# Designing a minibinder against an Acidobacteriota thioesterase

The target is a thioesterase from an Acidobacteriota bacterium, possibly a single domain of the full protein. Its binding site here is an exposed strand edge flanked by helices and loops.

Target sequence: MAKDVPIGTRAEVTHAVEHRHTLAALSPDLPAVLATPWMIGWMEYACYQAQQPFCEDGETTVGTAIHVDHRAPTTVGQKVIAEAVLERVDGRFFIYRVSARNEQQPIGSGTVHRAVVNVRRFMEKTKASGDRVIG

Starting minibinder, 68 residues: DDDDDVFRKELTVRQYIGDDDGIDYVVYQYEDGKLYAYFYDKDGNLLEREEIKGKDNPEYREFKPLLQ

Co-folded model of the target and the binder:
Amino acid sequence: MAKDVPIGTRAEVTHAVEHRHTLAALSPDLPAVLATPWMIGWMEYACYQAQQPFCEDGETTVGTAIHVDHRAPTTVGQKVIAEAVLERVDGRFFIYRVSARNEQQPIGSGTVHRAVVNVRRFMEKTKASGDRVIG
Amino acid sequence: DDDDDVFRKELTVRQYIGDDDGIDYVVYQYEDGKLYAYFYDKDGNLLEREEIKGKDNPEYREFKPLLQ
């Protein structure tokens, strides 16, 4: 059972910002600064890293809610540290406090909610719904 | 224990953009399969609301990875 995750369980991840992580990679008219969804992805990856040691075989976590502010830009070559700390457990739902900082300042914060799922059952339900559109 | 993708219905992201056009921040909200952008001035007044959609829209492509 991967249900005994202590409050305060945490992980950090660090990524250097590359051009592919920037708005400029989406369109050349946009600035070469870190796009918000990449920052959030790193925050979610930190949640995953924190949770994964407590998951049983065949289980993982999936995101169910994102409530995040992005307040400061980060240019190519700077490092970003994203952190997740388990704040609350509500059944199979895990609420993480997340934050990120670059080398100069905090750049974003908020909460990410994750749910423990059985991978095979989750994929079967996604396929059966048929109307889940990728892209 | 149902692992229904209905649980991935909530996203609220506030992005500070530092623009001189009177817009201070944008709130992106995903609910019931649709992405909206709400544009606010520095005093918190709503200036504009729009649905963000279309494969070729850079804003949609930006947030698409989070919508699944």
């Amino acid at each position: 059972m991967a249900k005994d995750v202590p409050i305060g369980t945490r992980a950090e991840v660090t990524h250097a910002v590359e051009h592919r992580h920037t708005l400029a990679a989406l369109s050349p008219d946009l600035p070469a600064v870190l796009a918000t969804p990449w920052m959030i992805g790193w925050m979610e990856y930190a949640c995953y890293q924190a949770q994964q040691p407590f998951c049983e075989d065949g289980e993982t976590t999936v995101g169910t809610a994102i409530h995040v502010d992005h307040r400061a830009p980060t240019t190519v070559g700077q490092k970003v540290i994203a952190e997740a700390v388990l704040e609350r457990v509500d059944g199979r739902f895990f609420i993480y406090r997340v934050s990120a900082r670059n080398e100069q300042q905090p750049i974003g914060s908020g909460t990410v909610h994750r749910a423990v799922v059985n991978v095979r059952r989750f994929m079967e339900k996604t396929k059966a719904s048929g109307d889940r559109v990728i892209g | 224990d149902d692992d229904d993708d209905v649980f991935r219905k909530e996203l609220t992201v506030r992005q500070y953009i530092g623009d001189d056009d009177g817009i201070d921040y944008v709130v992106y909200q995903y609910e019931d399969g649709k992405l909206y952008a709400y544009f606010y001035d520095k005093d918190g007044n709503l200036l504009e609301r729009e649905e963000i959609k279309g494969k070729d829209n850079p804003e949609y492509r930006e947030f698409k990875p989070l919508l699944q």

Binder residues 10 to 16 form a strand that pairs, backbone to backbone, with target Ile66, Val68 and His70. The acidic loop before this strand reaches target Arg92 and Arg121, while a binder helix rests against target Leu23, Leu26, Pro37 and Ile40.

All structures are computed, and the effects on binding are estimates that no experiment has tested. Each round mutates the best design so far, called the reference, and is judged against it.

## The paired strand

What happens when binder tyrosine 16 goes to valine and tyrosine 60 to methionine? Binding is predicted to be greatly impaired, and the variant cannot be placed reliably on the target. Tyr16 in the reference pairs with the backbone of target His70, and both packs against and hydrogen-bonds to target Arg71. Binder Tyr60 has no consistent target partner, so position 16 is the likelier cause, although an effect of Met60 on the fold is possible.

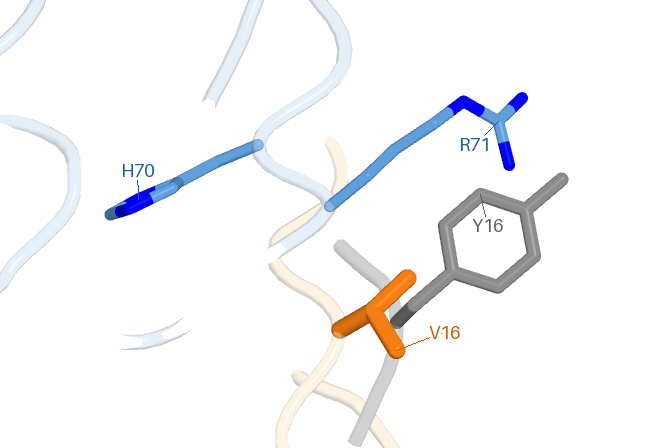
Binder tyrosine 16 to valine near target His70 and Arg71, with the old side chain gray, the new one orange and target residues blue. The close-ups each come from a single predicted structure, whose polar contacts are dashed; the discussion ignores those that don't recur across predictions.

How does the binder respond to arginine 8 to lysine with threonine 12 to valine? It scores about level with the reference, which stays. Either residue at position 8 only grazes target Thr64. Val12 keeps the backbone bonds to target Ile66 and Val68, as expected of a strand-friendly residue, and adds packing on target His67 without evident benefit. Binder Asp3 switches its salt bridge from target Arg121 to Lys125.

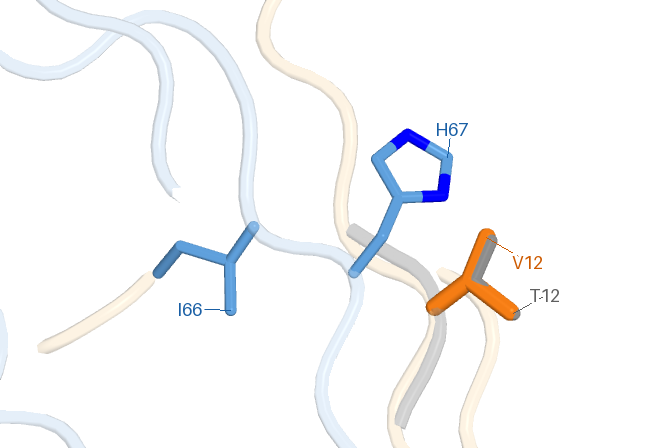
Binder threonine 12 to valine, beside target Ile66 and His67.

What follows from arginine 14 to glutamate together with tyrosine 16 to glutamine? The modelled interface deteriorates. Glu14 removes a positive charge near target Arg71 and keeps the strand paired, which looks attractive. Gln16, however, lacks tyrosine's hydrogen bond to that arginine, and binder Phe7 loses target Phe93. Giving up the aromatic ring may outweigh the charge relief, but neither mutation is tested alone.

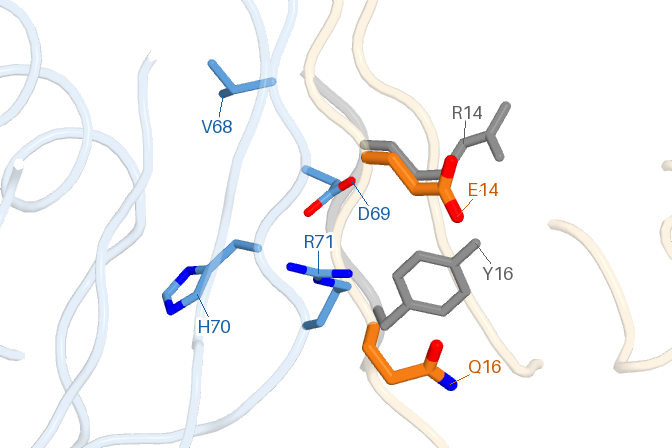
Binder arginine 14 to glutamate and tyrosine 16 to glutamine, along target Val68 to Arg71.

## The helix and the neighboring strand face

Does binding change with glutamate 62 to lysine and glutamine 68 to leucine? By the model, the variant is less likely to bind. Despite its charge, binder Glu62 packs against target Leu23, Leu26 and Pro37. Lysine retains only Leu26, and binder Arg61 loses its hydrogen bond to that residue's backbone. Binder position 68 merely brushes the target's tail before and after, which points toward position 62.

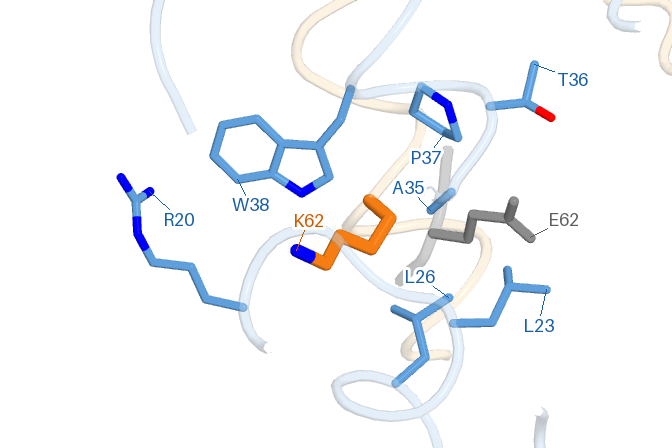
Binder glutamate 62 to lysine, with target residues including Leu23, Leu26 and Pro37.

What about glutamate 62 to valine alone? This scores below the reference. Valine touches target Leu26 and Pro37 but misses Leu23, and binder Phe7 again parts from target Phe93. A nonpolar side chain might seem suited to this patch, yet fit appears to matter more than hydrophobicity.

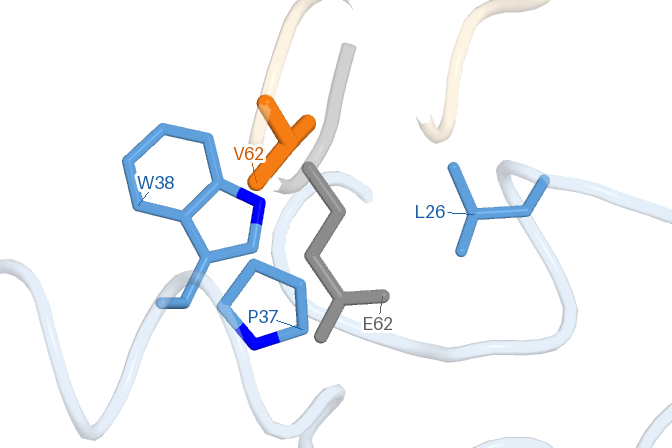
Binder glutamate 62 to valine near target Leu26, Pro37 and Trp38, with the old binder overlaid on the new pose.

What is the effect of phenylalanine 63 to valine? The modelled interface deteriorates sharply. The phenylalanine lies against target Pro37, whereas valine finds no lasting contact, and binder Leu66 also loses target Ile66. Aromatic rings pack well on proline, and this one probably helps seat the helix.

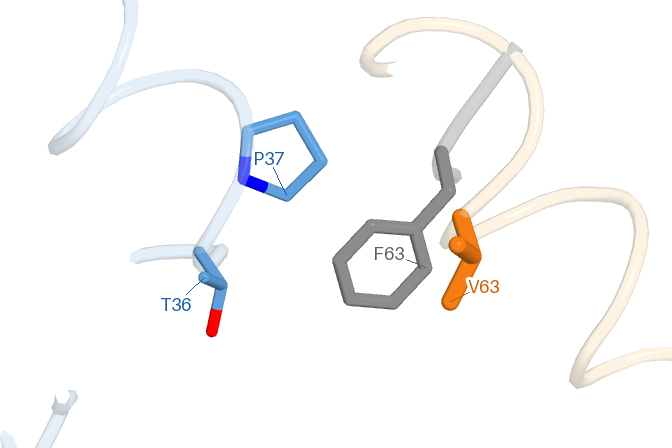
Binder phenylalanine 63 to valine, beside target Thr36 and Pro37.

How do aspartate 5 to serine and leucine 11 to serine fare together? They score far below the reference, with no dependable binding pose. Binder Asp5 only skims target Phe122 beforehand, while Leu11 packs against target Ile66. Replacing that hydrophobic cover with a small polar group is the more plausible cause.

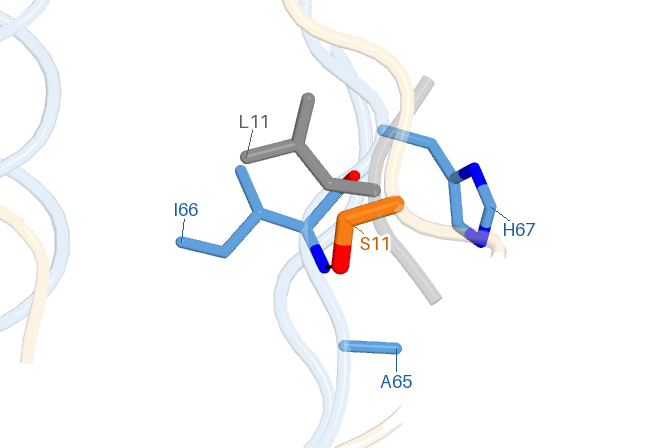
Binder leucine 11 to serine, opposite target Ala65, Ile66 and His67.

Where do threonine 12 to isoleucine and leucine 66 to aspartate lead? The pair is predicted to impair binding. Ile12 preserves the strand pairing and touches target His67, much as the tolerated valine does. Asp66 abandons leucine's contacts with target Pro37, Ile40 and Ile66 for target Tyr48, and the binder shifts. The cost of burying a carboxylate in a nonpolar patch could explain the move.

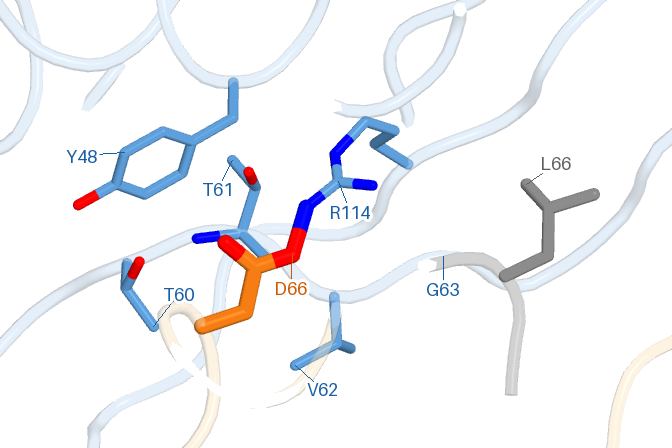
Binder leucine 66 to aspartate near target Tyr48 and Arg114, with the old binder overlaid on the new pose.

What if the mutations are leucine 11 to alanine and leucine 66 to glutamine? The model finds binding much less likely and settles on no reliable pose. In the reference, both leucines touch target Ile66, one from the strand and one from the helix. Shrinking one and making the other polar probably dismantles a shared hydrophobic cluster.

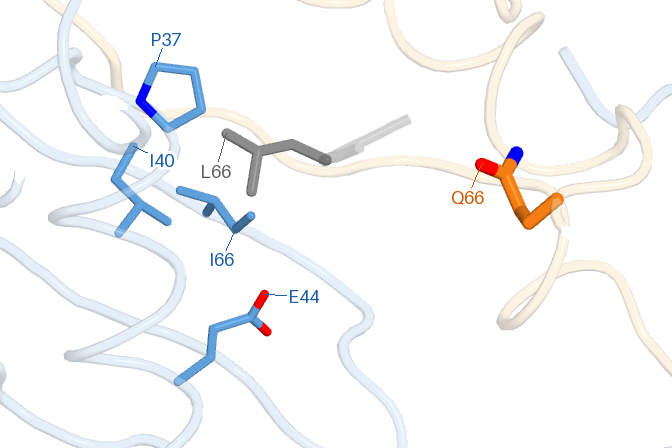
Binder leucine 66 to glutamine, overlaid on the earlier pose beside target Pro37, Ile40, Glu44 and Ile66.

## The terminal loops and adjoining strand

Does aspartate 3 to asparagine make a difference? Predicted binding is essentially unchanged, so the starting design remains the reference. The salt bridge to target Arg121 disappears, leaving a glancing contact with target Lys125. That bridge seems dispensable, as exposed charge pairs often are.

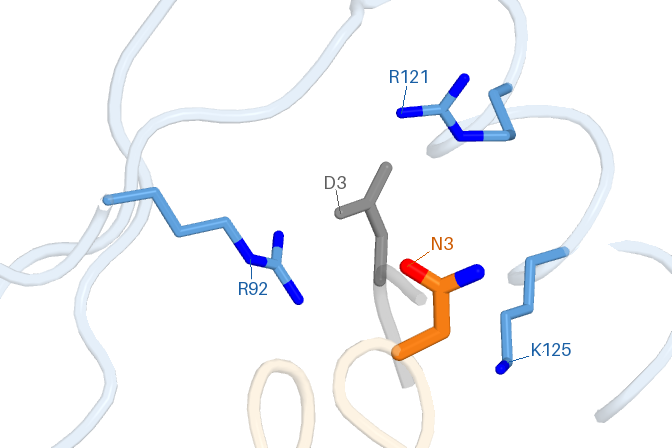
Binder aspartate 3 to asparagine near target Arg92, Arg121 and Lys125, with the old binder overlaid on the new pose.

What comes of phenylalanine 7 to leucine with leucine 11 to phenylalanine? The modelled interface improves, and this variant becomes the reference. Where Phe7 lies on target Thr64, Arg92 and Phe93, Leu7 instead meets target Phe122, Lys125 and Thr126. Binder Val6 picks up target Thr64 and Ala115, and binder Asp4 forms a salt bridge with target Lys125. Phe11 still covers target Ile66, which binder Leu66 now leaves. The gain could come from the rearranged loop, the larger side chain at position 11, or both.

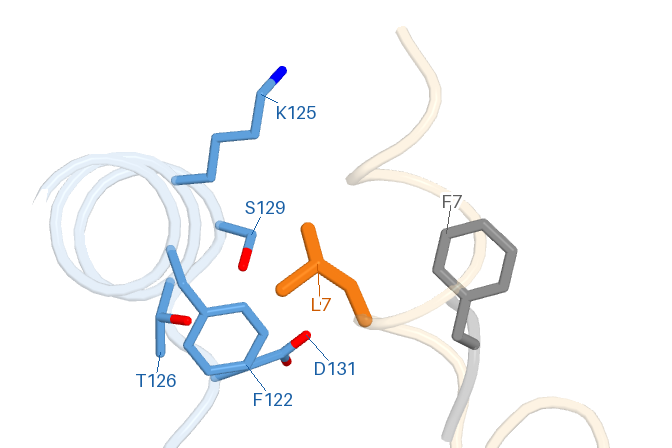
Binder phenylalanine 7 to leucine near target Phe122, Lys125 and Thr126, with the old binder overlaid on the new pose.

How does the design take lysine 9 to arginine and glutamine 15 to valine? It scores above the reference, and both mutations carry forward. Arg9 keeps lysine's salt bridge to target Glu44 and trades packing on target Gly63 and Thr64 for a hydrogen bond to the Gly63 backbone. Val15 replaces a hydrogen bond to target Thr36 with packing. Arginine's broader bonding group and valine's preference for strands may each contribute.

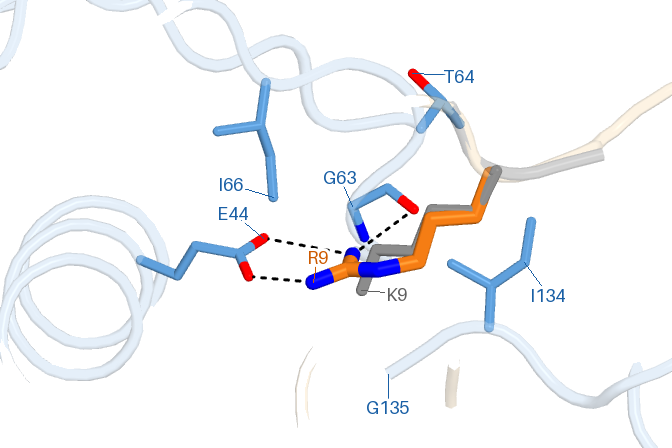
Binder lysine 9 to arginine, with target Glu44, Gly63, Thr64 and Ile66.

What does glutamine 68 to arginine do at the binder's end? It is predicted to improve binding and joins the reference. Glutamine rests against target Val133, but arginine hydrogen-bonds to the backbone of target Gly63, taking over from binder Arg9. Binder Asp2 and Asp5 also gain bonds to target Arg92. The longer side chain may help by tying the binder's end to the target's strand.

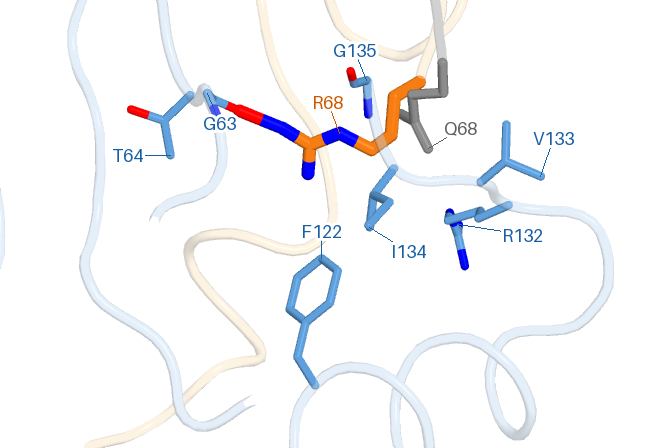
Binder glutamine 68 to arginine, with target Gly63, Thr64 and Arg132 to Gly135.

What results from arginine 8 to glutamine plus arginine 9 to phenylalanine? The variant scores about the same and is not adopted. Gln8 removes a like-charge approach to target Arg132. Phe9 keeps the packing on target Thr64 and Ile66 but cannot form a salt bridge to target Glu44. Binder Arg68 now supplies that bridge, which may compensate.

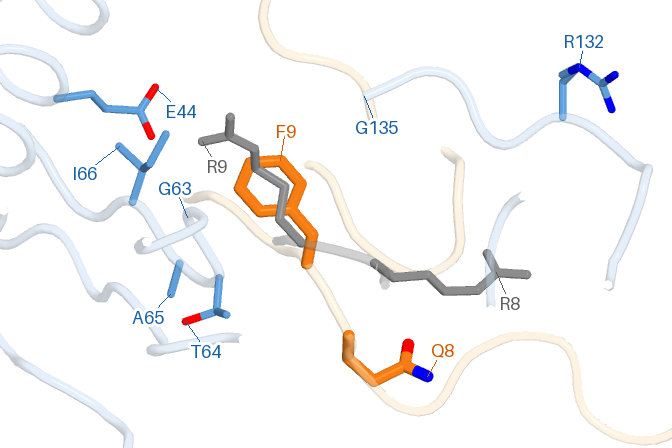
Binder arginine 8 to glutamine and arginine 9 to phenylalanine, near target Glu44, Thr64, Ile66 and Arg132.

How does aspartate 4 to proline affect the design? It makes binding less likely, by the model. The salt bridge to target Lys125 becomes simple packing, and binder Asp2 and Asp3 lose their bonds to target Arg92. Proline removes a charge and restricts the backbone, so it may also keep its neighbors from reaching this basic surface.

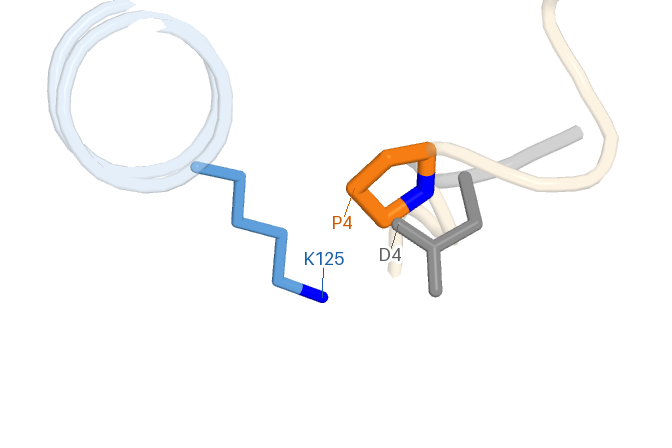
Binder aspartate 4 to proline, beside target Lys125.

## Across the strand, helix and loops

What happens with glutamate 10 to leucine and leucine 66 to phenylalanine? Predicted binding is severely impaired. Leu10 preserves the backbone pairing but loses glutamate's hydrogen bond to target His67. Phe66 keeps target Pro37 and Ile40 and adds target Ile66, yet binder Arg61 and Glu62 lose packing on target Leu26 and Leu23, respectively. The bulkier ring may nudge the helix out of place, though the two effects cannot be separated.

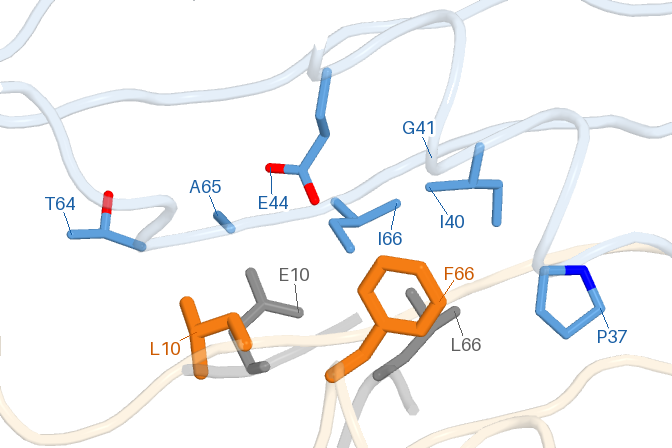
Binder glutamate 10 to leucine and leucine 66 to phenylalanine, with target Pro37, Ile40, Ala65 and Ile66.

How does phenylalanine 11 to methionine combine with arginine 68 to glutamine? The variant scores far below the reference. Gln68 gives up the bond to target Gly63 and only brushes the target's tail, while Met11 still touches target Ile66. Binder Val6 loses target Thr64 and Phe93. Undoing the Arg68 gain probably explains part of the drop, and its size suggests that flexible methionine also substitutes poorly for the ring.

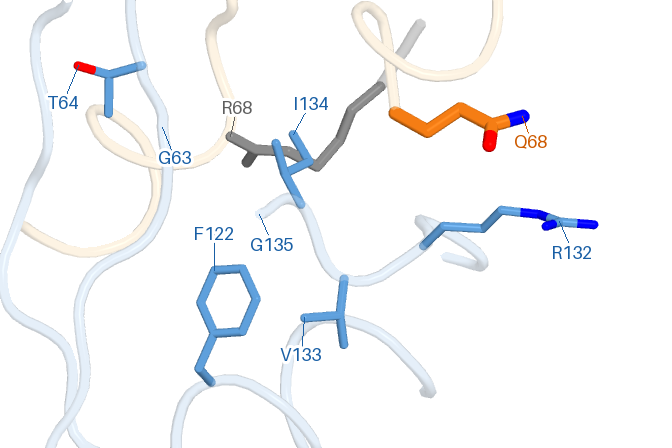
Binder arginine 68 to glutamine, with target Gly63, Thr64 and Arg132 to Gly135.

What do arginine 14 to methionine and tyrosine 16 to histidine bring? Predicted binding holds steady, and the reference is retained. The backbone pairing survives, as does packing on target Asp69 and Arg71, but the hydrogen bond to Arg71 goes. Set beside the valine and glutamine rounds, this suggests that a flat ring at position 16 matters more than that bond, although each round includes a second mutation.

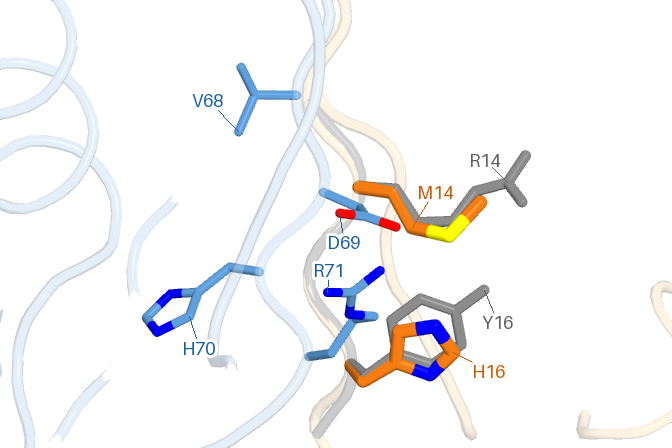
Binder arginine 14 to methionine and tyrosine 16 to histidine, along target Val68 to Arg71.

What is the outcome of valine 6 to isoleucine with glutamate 62 to phenylalanine? The modelled interface deteriorates. Ile6 has the same target partners as valine: Thr64, Arg92, Phe93, Ala115 and Phe122. Phe62 keeps target Leu23 and Leu26 but exchanges Pro37 for Leu30. Every replacement tried for Glu62 loses part of its footprint, which makes this position the stronger suspect without clearing Ile6.

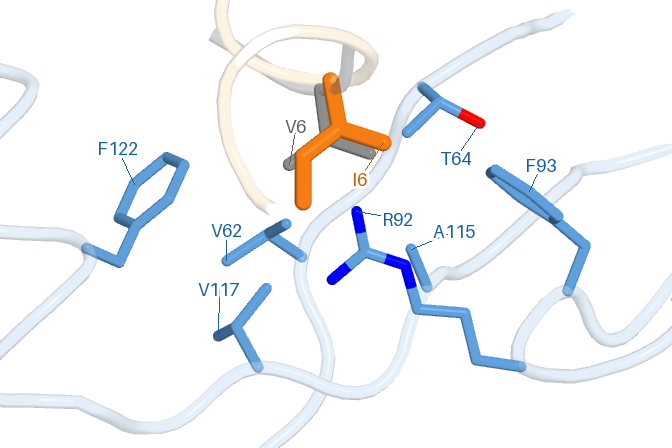
Binder valine 6 to isoleucine, among target Thr64, Arg92, Phe93, Ala115 and Phe122.

## The whole interface

The best design comes from the glutamine 68 to arginine round. It also carries phenylalanine 7 to leucine, lysine 9 to arginine, leucine 11 to phenylalanine and glutamine 15 to valine. It scores far above the start, and its interface is predicted with confidence.

Final sequence: DDDDDVLRREFTVRVYIGDDDGIDYVVYQYEDGKLYAYFYDKDGNLLEREEIKGKDNPEYREFKPLLR

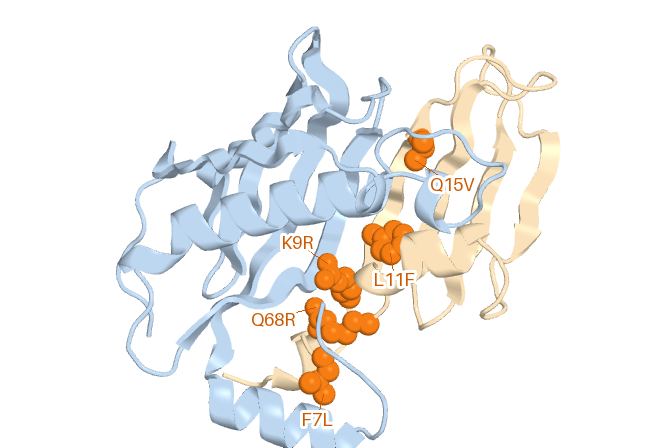
The final complex, with the target pale blue, the binder pale orange and side chains that differ from the start as orange spheres.

The predictions favor a binder strand at positions 10 to 16 paired along target Thr64 to His70. Beside it, they favor hydrophobic cover for target Pro37, Ile40 and Ile66, supplied by binder Phe11, Val13, Phe63 and Leu66. An aromatic residue appears to suit position 16, glutamate leads the residues tried at 62, and positions 12 and 14 allow some variation.

In the loops, the predictions favor acidic residues facing target Arg92 and Lys125, aliphatic side chains at 6 and 7 against target Phe122, a positive charge near target Glu44, and arginine at 68 to reach the backbone of target Gly63. They disfavor valine at 63 and proline at 4. Paired mutations also caution against small residues at 11 and polar or bulkier ones at 66.